A phenylalanine on a strand near the N terminus marked this site on the target, a GNAT family protein from Lactococcus. Other hydrophobic side chains and several glutamates made up much of the surrounding surface. The binder was a helical minibinder of 74 residues. All structures and outcomes here came from computation, and none was measured in an experiment.

Target sequence: MFIFTEFKTGKDIVKLTLPEVEHAKDLYEIVDKYRSYISRWLPGVDETNSLEDELNFIKFAREETASYKALFLTILLNDRAIGMVDLHNISEKNHRAEIGYWISKDFQGYGIMTESVKRLVEISFNELNIHKFIIMAETENLKSCAVAKRLDFEHEATLKEYLVYGDEFKDVYVYSKIVNG

Starting design: SERVALMVLAARRAKDPGDLDRFFAFQFEVLARELLGDGSEEGRREFEAELSELLSQLNEDQRARVRAATAPYL

This is the structural model for those sequences.
Amino acid sequence: MFIFTEFKTGKDIVKLTLPEVEHAKDLYEIVDKYRSYISRWLPGVDETNSLEDELNFIKFAREETASYKALFLTILLNDRAIGMVDLHNISEKNHRAEIGYWISKDFQGYGIMTESVKRLVEISFNELNIHKFIIMAETENLKSCAVAKRLDFEHEATLKEYLVYGDEFKDVYVYSKIVNG
Amino acid sequence: SERVALMVLAARRAKDPGDLDRFFAFQFEVLARELLGDGSEEGRREFEAELSELLSQLNEDQRARVRAATAPYL
Repeated sequence: MFIFTEFKTGKDIVKLTLPEVEHAKDLYEIVDKYRSYISRWLPGVDETNSLEDELNFIKFAREETASYKALFLTILLNDRAIGMVDLHNISEKNHRAEIGYWISKDFQGYGIMTESVKRLVEISFNELNIHKFIIMAETENLKSCAVAKRLDFEHEATLKEYLVYGDEFKDVYVYSKIVNG
Repeated sequence: SERVALMVLAARRAKDPGDLDRFFAFQFEVLARELLGDGSEEGRREFEAELSELLSQLNEDQRARVRAATAPYL
């Protein structure tokens, strides 16, 4: 197990770790239980229809991390997998990355995601030479937007009709944070 | 490189030596596939440069583990 960071929330311990095969069951159960909720905001969830699909995603996440195309971390609450955070669209040359995240609906509202993203930003700045962080969220994804706002990300742009959901085009906010020493 | 920075970070955060061995084995399997897969001299130079950079930032125990993980590709 590779514990990139850990923190307490009340009596509970949250860890950010590399994705492992052992996380797949917990993550799949969340996806299966909350599919309609999660698929609204995360493209590709509809492709995860079995435990085997989640195991394949874990392998993909580890390969993308090893190539440094992305950095995927599992959120563990008392060693139970409850969600993920990531860096993606990493530009080494430009010292920039985008942040993605999702968490089980059962564990929203406890500050876990906000603290997880904060710690990811800190580690990425201090250890991985990333200077600028971007969170892109549909304007209607209030929970995702709230994470960016609580972490003092700046609303840098609005991308009109950037995503498609069903028969509708959706606007996206671009939130950014520049970290200086 | 930032890939090397990630490997150094993981070496600092590994709880057990076995975790670190599995990590380096996987990392270099991926890196070798990416850089050595076409047999090019440029790919080999890049692989060796990444390895050299990593080794320069590790302690002796960590270096031994990396050398064991990379031996199949050298």

At the start, the binder's first helix ran past target Y68, L128 and that phenylalanine, F4. Its second helix faced target F2, L18 and the helical stretch from R62 to S67.

## Mutant 1: F23M+E34S

The F23M+E34S mutant was built from the starting design and was predicted to be the weaker binder. In helix 2, F23 had rested against target F2 and L18, and E34 had hydrogen-bonded to target S67. Neither the flexible methionine nor the short serine kept a lasting contact, so either loss could have been responsible. Both substitutions were dropped.

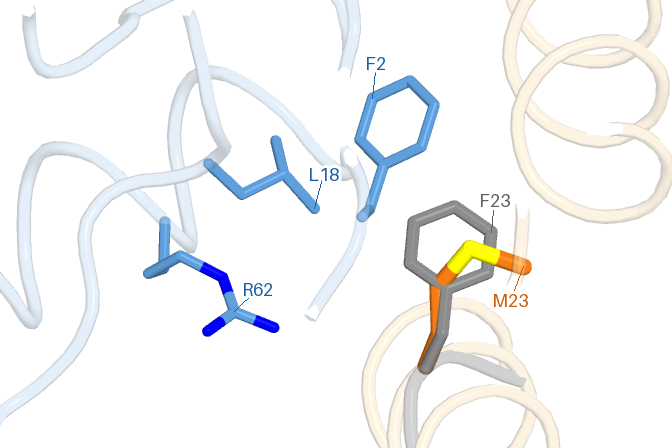
F23M is shown near target F2, L18 and R62, with the old side chain gray, the new one orange and target residues blue. Here and below, any dashes link polar atoms that lie close in one sampled model; some don't hold up in repeat predictions, and the text doesn't count them.

## Mutant 2: F26R+Q27D

Given F26R+Q27D, binding was expected to be greatly diminished. The ring of F26 had lain across target R62, E63 and A66. Arginine formed a salt bridge with target E20, but of those three partners it kept only R62, a like charge. D27 still touched target A66. Lost packing and repulsion plausibly outweighed the new bridge, although the aspartate may have contributed. The starting design stayed in place.

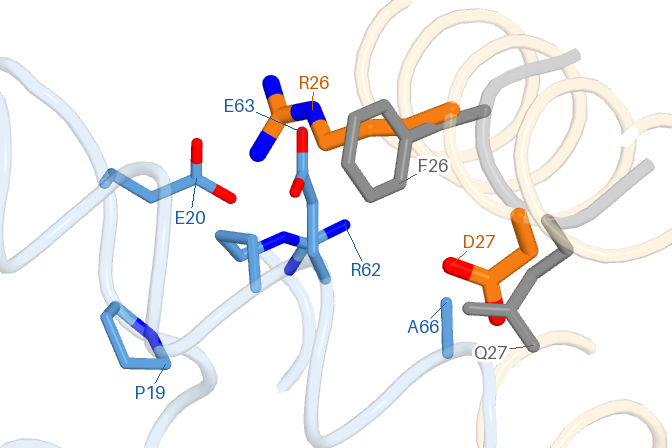
F26R+Q27D is shown with target E20, R62, E63 and A66.

## Mutant 3: A5I+L6H

The A5I+L6H change badly hurt predicted binding and was discarded. In helix 1, I5 reached target L128, which alanine had only grazed. L6, however, had nestled among target F4, T65, Y68, L71 and L128, and histidine retained only Y68. A polar ring probably suited this largely hydrophobic patch poorly, though L6H was not tried alone.

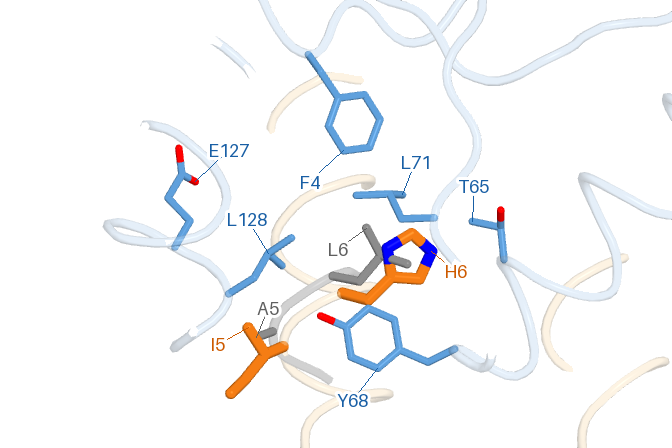
A5I+L6H is shown with target F4, T65, Y68, L71 and L128.

## Mutant 4: A10K

The A10K mutant, also made from the starting design, was modelled as a far weaker binder and set aside. A10 in helix 1 had just brushed target F2. With lysine, the binder could not be placed reliably, so there were no new contacts to interpret. A charged group may have been unwelcome beside that hydrophobic ring.

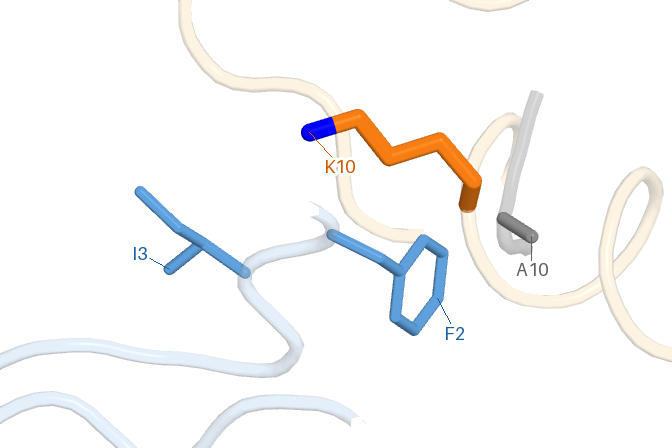
A10K is shown beside target F2 and I3.

## Mutant 5: R13F+F26A

With R13F+F26A, expected binding fell sharply. R13 had touched target I3 and F4 and hydrogen-bonded to the F4 backbone. Phenylalanine gave up that bond and lay against target F2, F4, I123, E127 and L128, while A26 lost hold of the target helix. The whole binder also sat differently, so the new packing could not be read as a simple local gain. Neither substitution was kept.

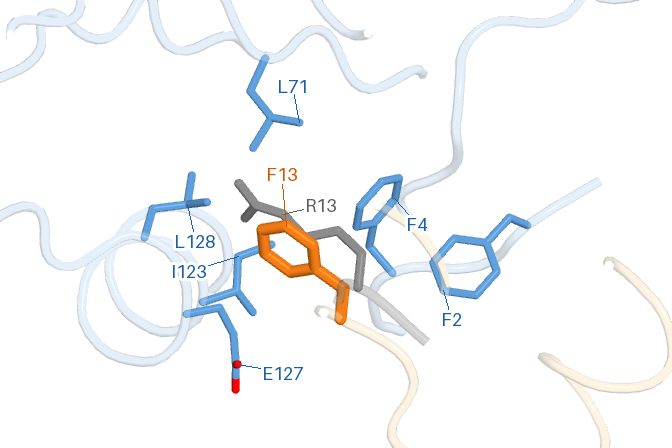
R13F is shown near target F2, F4, I123, E127 and L128, with the old binder laid onto the new pose.

## Mutant 6: S1Y+Q27Y

The S1Y+Q27Y change hurt computed binding and was rejected. The terminal S1 had skimmed target E92, and Y1 found no stable partner. Y27 touched target A66 just as glutamine had, so neither ring reached anything new. Elsewhere, binder K15 gained a salt bridge with target E6, but L6, R13 and A14 lost contact with target F4, I3 and F2, respectively, which may explain the decline.

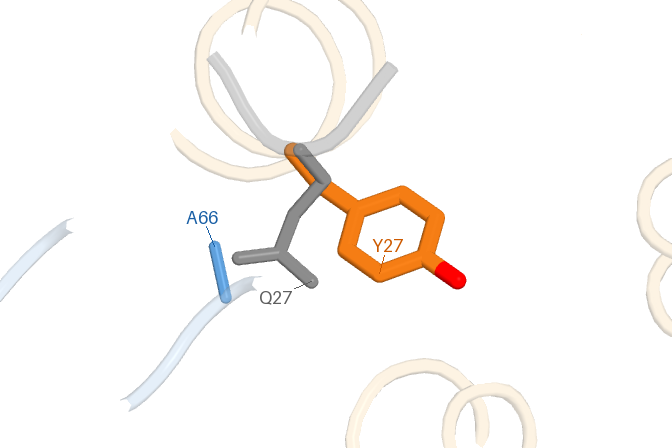
Q27Y is shown next to target A66.

## Mutant 7: K15E+T70L

The K15E+T70L mutant was predicted to bind about as well as the starting design, which remained the best design so far. In the loop after helix 1, E15 kept lysine's contact with target I3 and added packing and a backbone-to-backbone hydrogen bond with target M1. Position 70, in helix 4, had no persistent contact before or after. The added interactions brought no evident benefit.

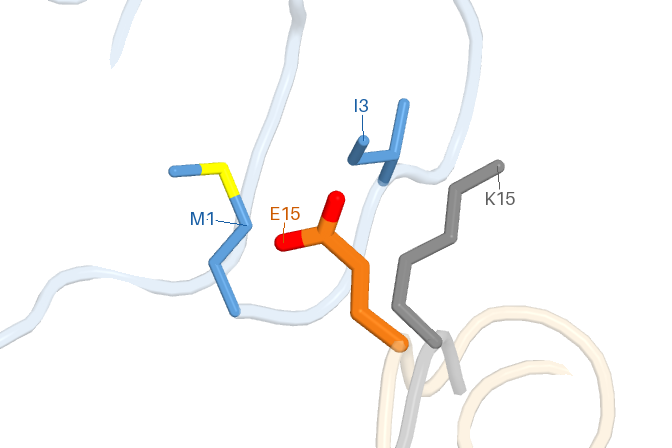
K15E is shown with target M1 and I3.

## Mutant 8: E2Q+A5L

Given E2Q+A5L, binding was expected to improve, and this became the best design so far. E2 had held a negative charge close to target E92. Neutral glutamine removed that repulsion, kept the backbone hydrogen bond to E92, and bonded to target Y68 and the backbone of target L128 and N129. L5 settled against target L128, which alanine had hardly reached. Binder L6 slipped away from target F4 and T65, but the gains apparently outweighed such losses. Either substitution, or both, could have supplied the benefit.

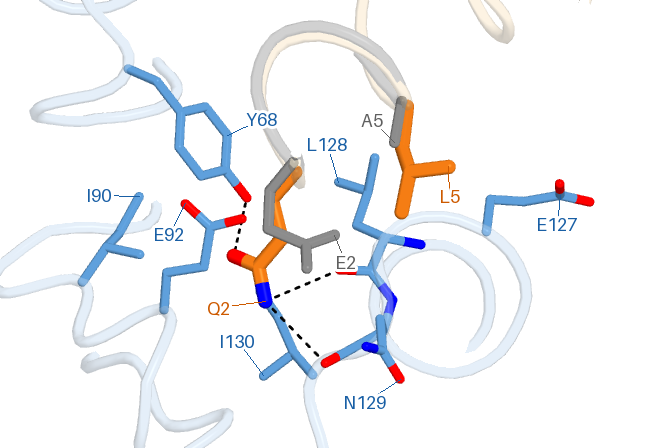
E2Q+A5L is shown with target Y68, E92, L128 and N129.

## Mutant 9: R13Q

On the E2Q+A5L background, R13Q was essentially neutral for predicted binding and was not adopted. Both arginine and glutamine touched target F2 and hydrogen-bonded to the backbone of target F4. This suggested that a polar side chain could do the job without a positive charge.

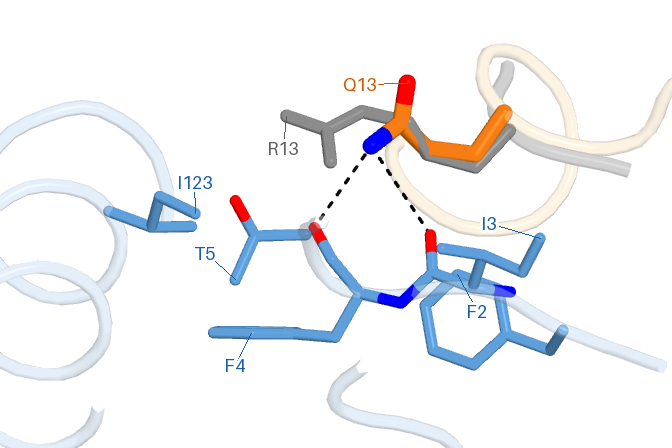
R13Q is shown alongside target F2, I3 and F4.

## Mutant 10: L5K+A10G

The L5K+A10G mutant, built from the best design so far, was computed to be the weaker binder and was dropped. K5 still lay against target L128 and also reached N129, but binder Q2 lost its hydrogen bonds to target Y68 and L128. A10 had rested on target F2 in this background, whereas glycine scarcely met it. Glycine also tends to destabilize helices, so both substitutions had plausible costs.

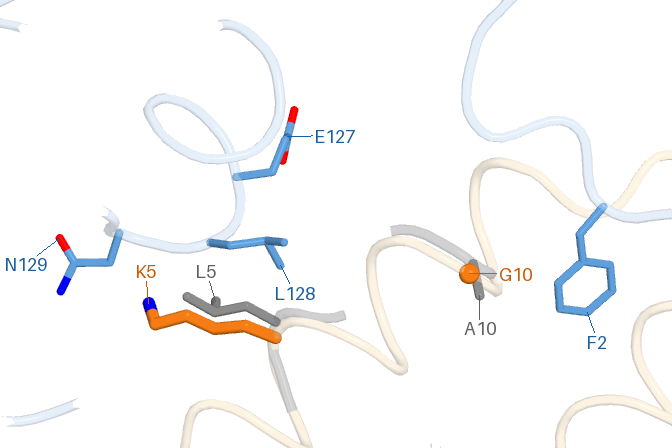
L5K+A10G is shown with target F2, L128 and N129.

## Mutant 11: L9I+F23Q

With L9I+F23Q, modelled binding was diminished, and the pair was not retained. I9 kept leucine's contacts with target F4 and E127 and added F2 and L128. Q23, however, only grazed target L18, where F23 had packed, and binder R3 and L6 lost contact with target Y68. As in the first mutant, removing the F23 ring accompanied a decline, though neither case isolated it.

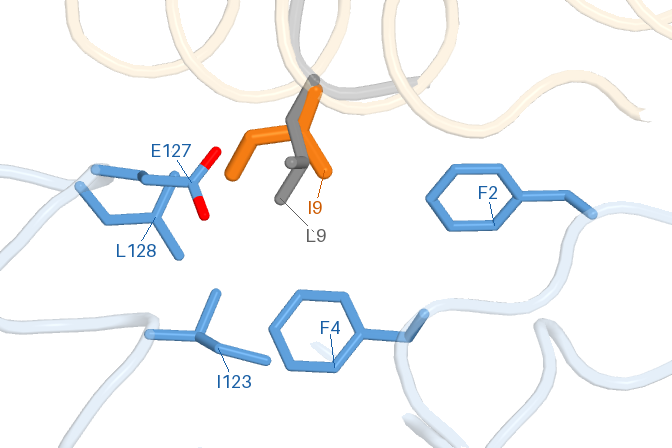
L9I is shown among target F2, F4, E127 and L128.

## Mutant 12: L9Y

The L9Y change helped predicted binding and joined E2Q+A5L in the best design so far. Tyrosine preserved the contacts with target F4 and E127, extended to target F2 and I123, and hydrogen-bonded to the F4 backbone. As a lone substitution, it could take the credit. Its ring probably covered more hydrophobic surface, while its hydroxyl offered the strand a polar partner that leucine lacked.

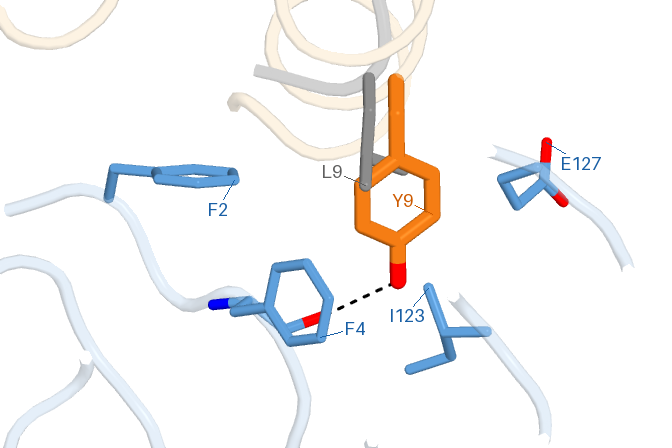
L9Y is shown with target F2, F4, I123 and E127.

## Mutant 13: A10F+R13Q

The A10F+R13Q mutant was built from the Y9 design and was predicted to be the stronger binder, so both substitutions were carried forward. Alanine had touched only target F2, whereas F10 spread across target F2, I3, F4 and L18. Q13 bonded to the backbone of target F4, replacing arginine's bond to that of I3. Binder R22 also gained contact with target F2 and a salt bridge with target E20. Since R13Q alone had been neutral in an earlier background, the new ring was the likelier cause, apparently filling hydrophobic space that alanine had left open.

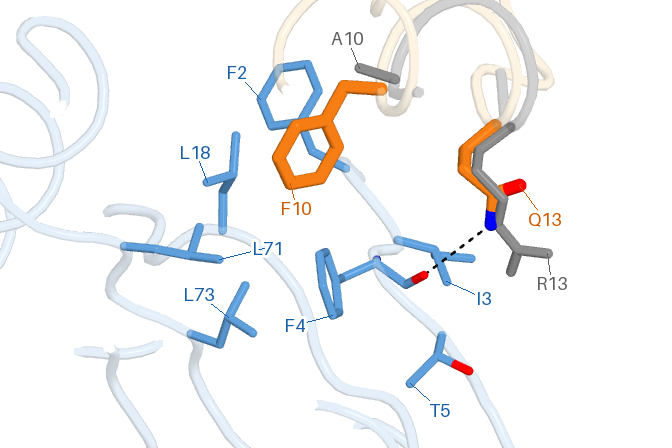
A10F+R13Q is shown with target F2, I3, F4 and L18.

## Mutant 14: Y9F+F10A

Given Y9F+F10A, binding was expected to weaken, and the best design so far kept Y9 and F10. F9 packed against target F2, F4, I123 and E127 but, lacking a hydroxyl, lost the bond to the F4 backbone. A10 retreated to target F2 alone, and binder R22 lost its hold on target F2 and E20. The cost of the missing hydroxyl could not be separated from that of the missing ring.

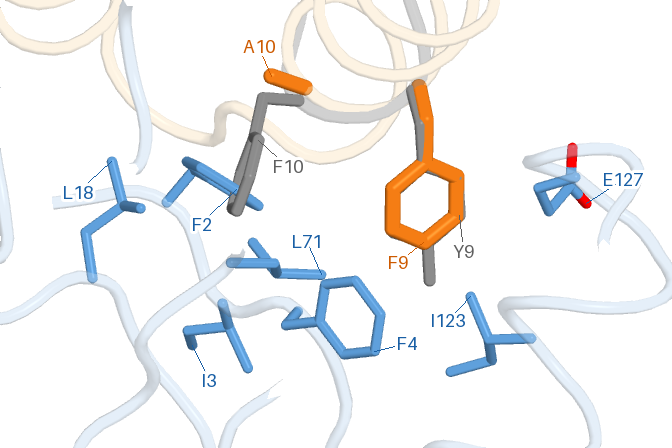
Y9F+F10A is shown with target F2, I3, F4, L18, I123 and E127.

## Mutant 15: R3Y+F26D

The R3Y+F26D change hurt modelled binding and was discarded. R3 had touched target S67 and Y68 and hydrogen-bonded to the S67 backbone, while tyrosine kept only the Y68 contact. D26 formed a salt bridge with target R62 but gave up the ring's packing along target R62, E63 and A66. As with arginine at this position, a salt bridge seemed a poor exchange for that packing, although R3Y may have shared the blame.

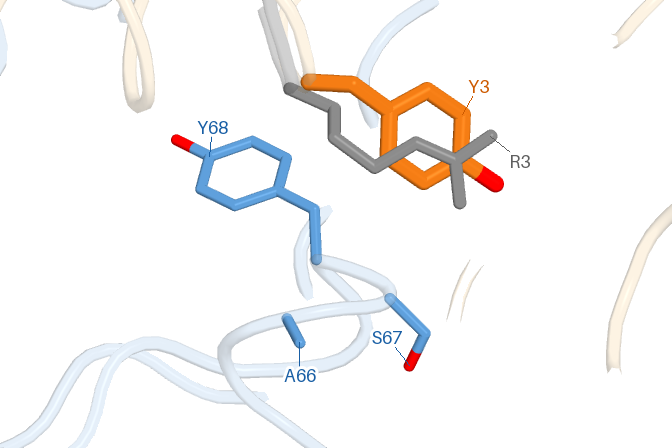
R3Y is shown near target A66, S67 and Y68.

## The final design

The best design overall was mutant 13, which carried E2Q+A5L+L9Y+A10F+R13Q. It was predicted to bind far better than the starting design, with a confidently modelled interface.

Final design: SQRVLLMVYFARQAKDPGDLDRFFAFQFEVLARELLGDGSEEGRREFEAELSELLSQLNEDQRARVRAATAPYL

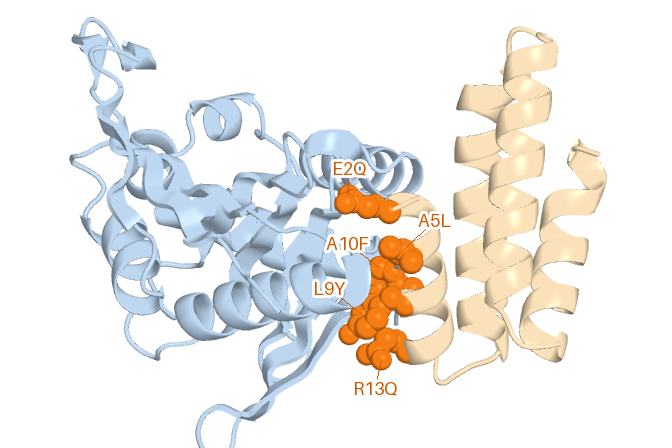
The final complex is shown with the target pale blue, the binder pale orange and the side chains that differ from the start as orange spheres.

## What this target wanted

In binder helix 1, the predictions favored aromatic side chains against the target's hydrophobic N-terminal segment: tyrosine at position 9, which also bonded to the backbone of target F4, and phenylalanine at 10. Leucines at 5 and 6 covered target L128, with L6 also reaching target Y68 and L71. Polar residues flanked this core, with neutral glutamine at 2 beside target E92, arginine at 3 against target S67, and either glutamine or arginine at 13 bonding to the target backbone.

In helix 2, the predictions favored keeping F23 against target F2 and L18, and F26 across the target helix. Binder R12 and R33 formed salt bridges with target E127 and E63, respectively, but were never varied.

The clearest thing to avoid was lysine at binder position 10. On the less certain evidence of paired substitutions, the predictions also disfavored histidine at 6, shrinking the side chain at 10, and giving up the ring at 23 or 26, even when the replacement at 26 made a salt bridge.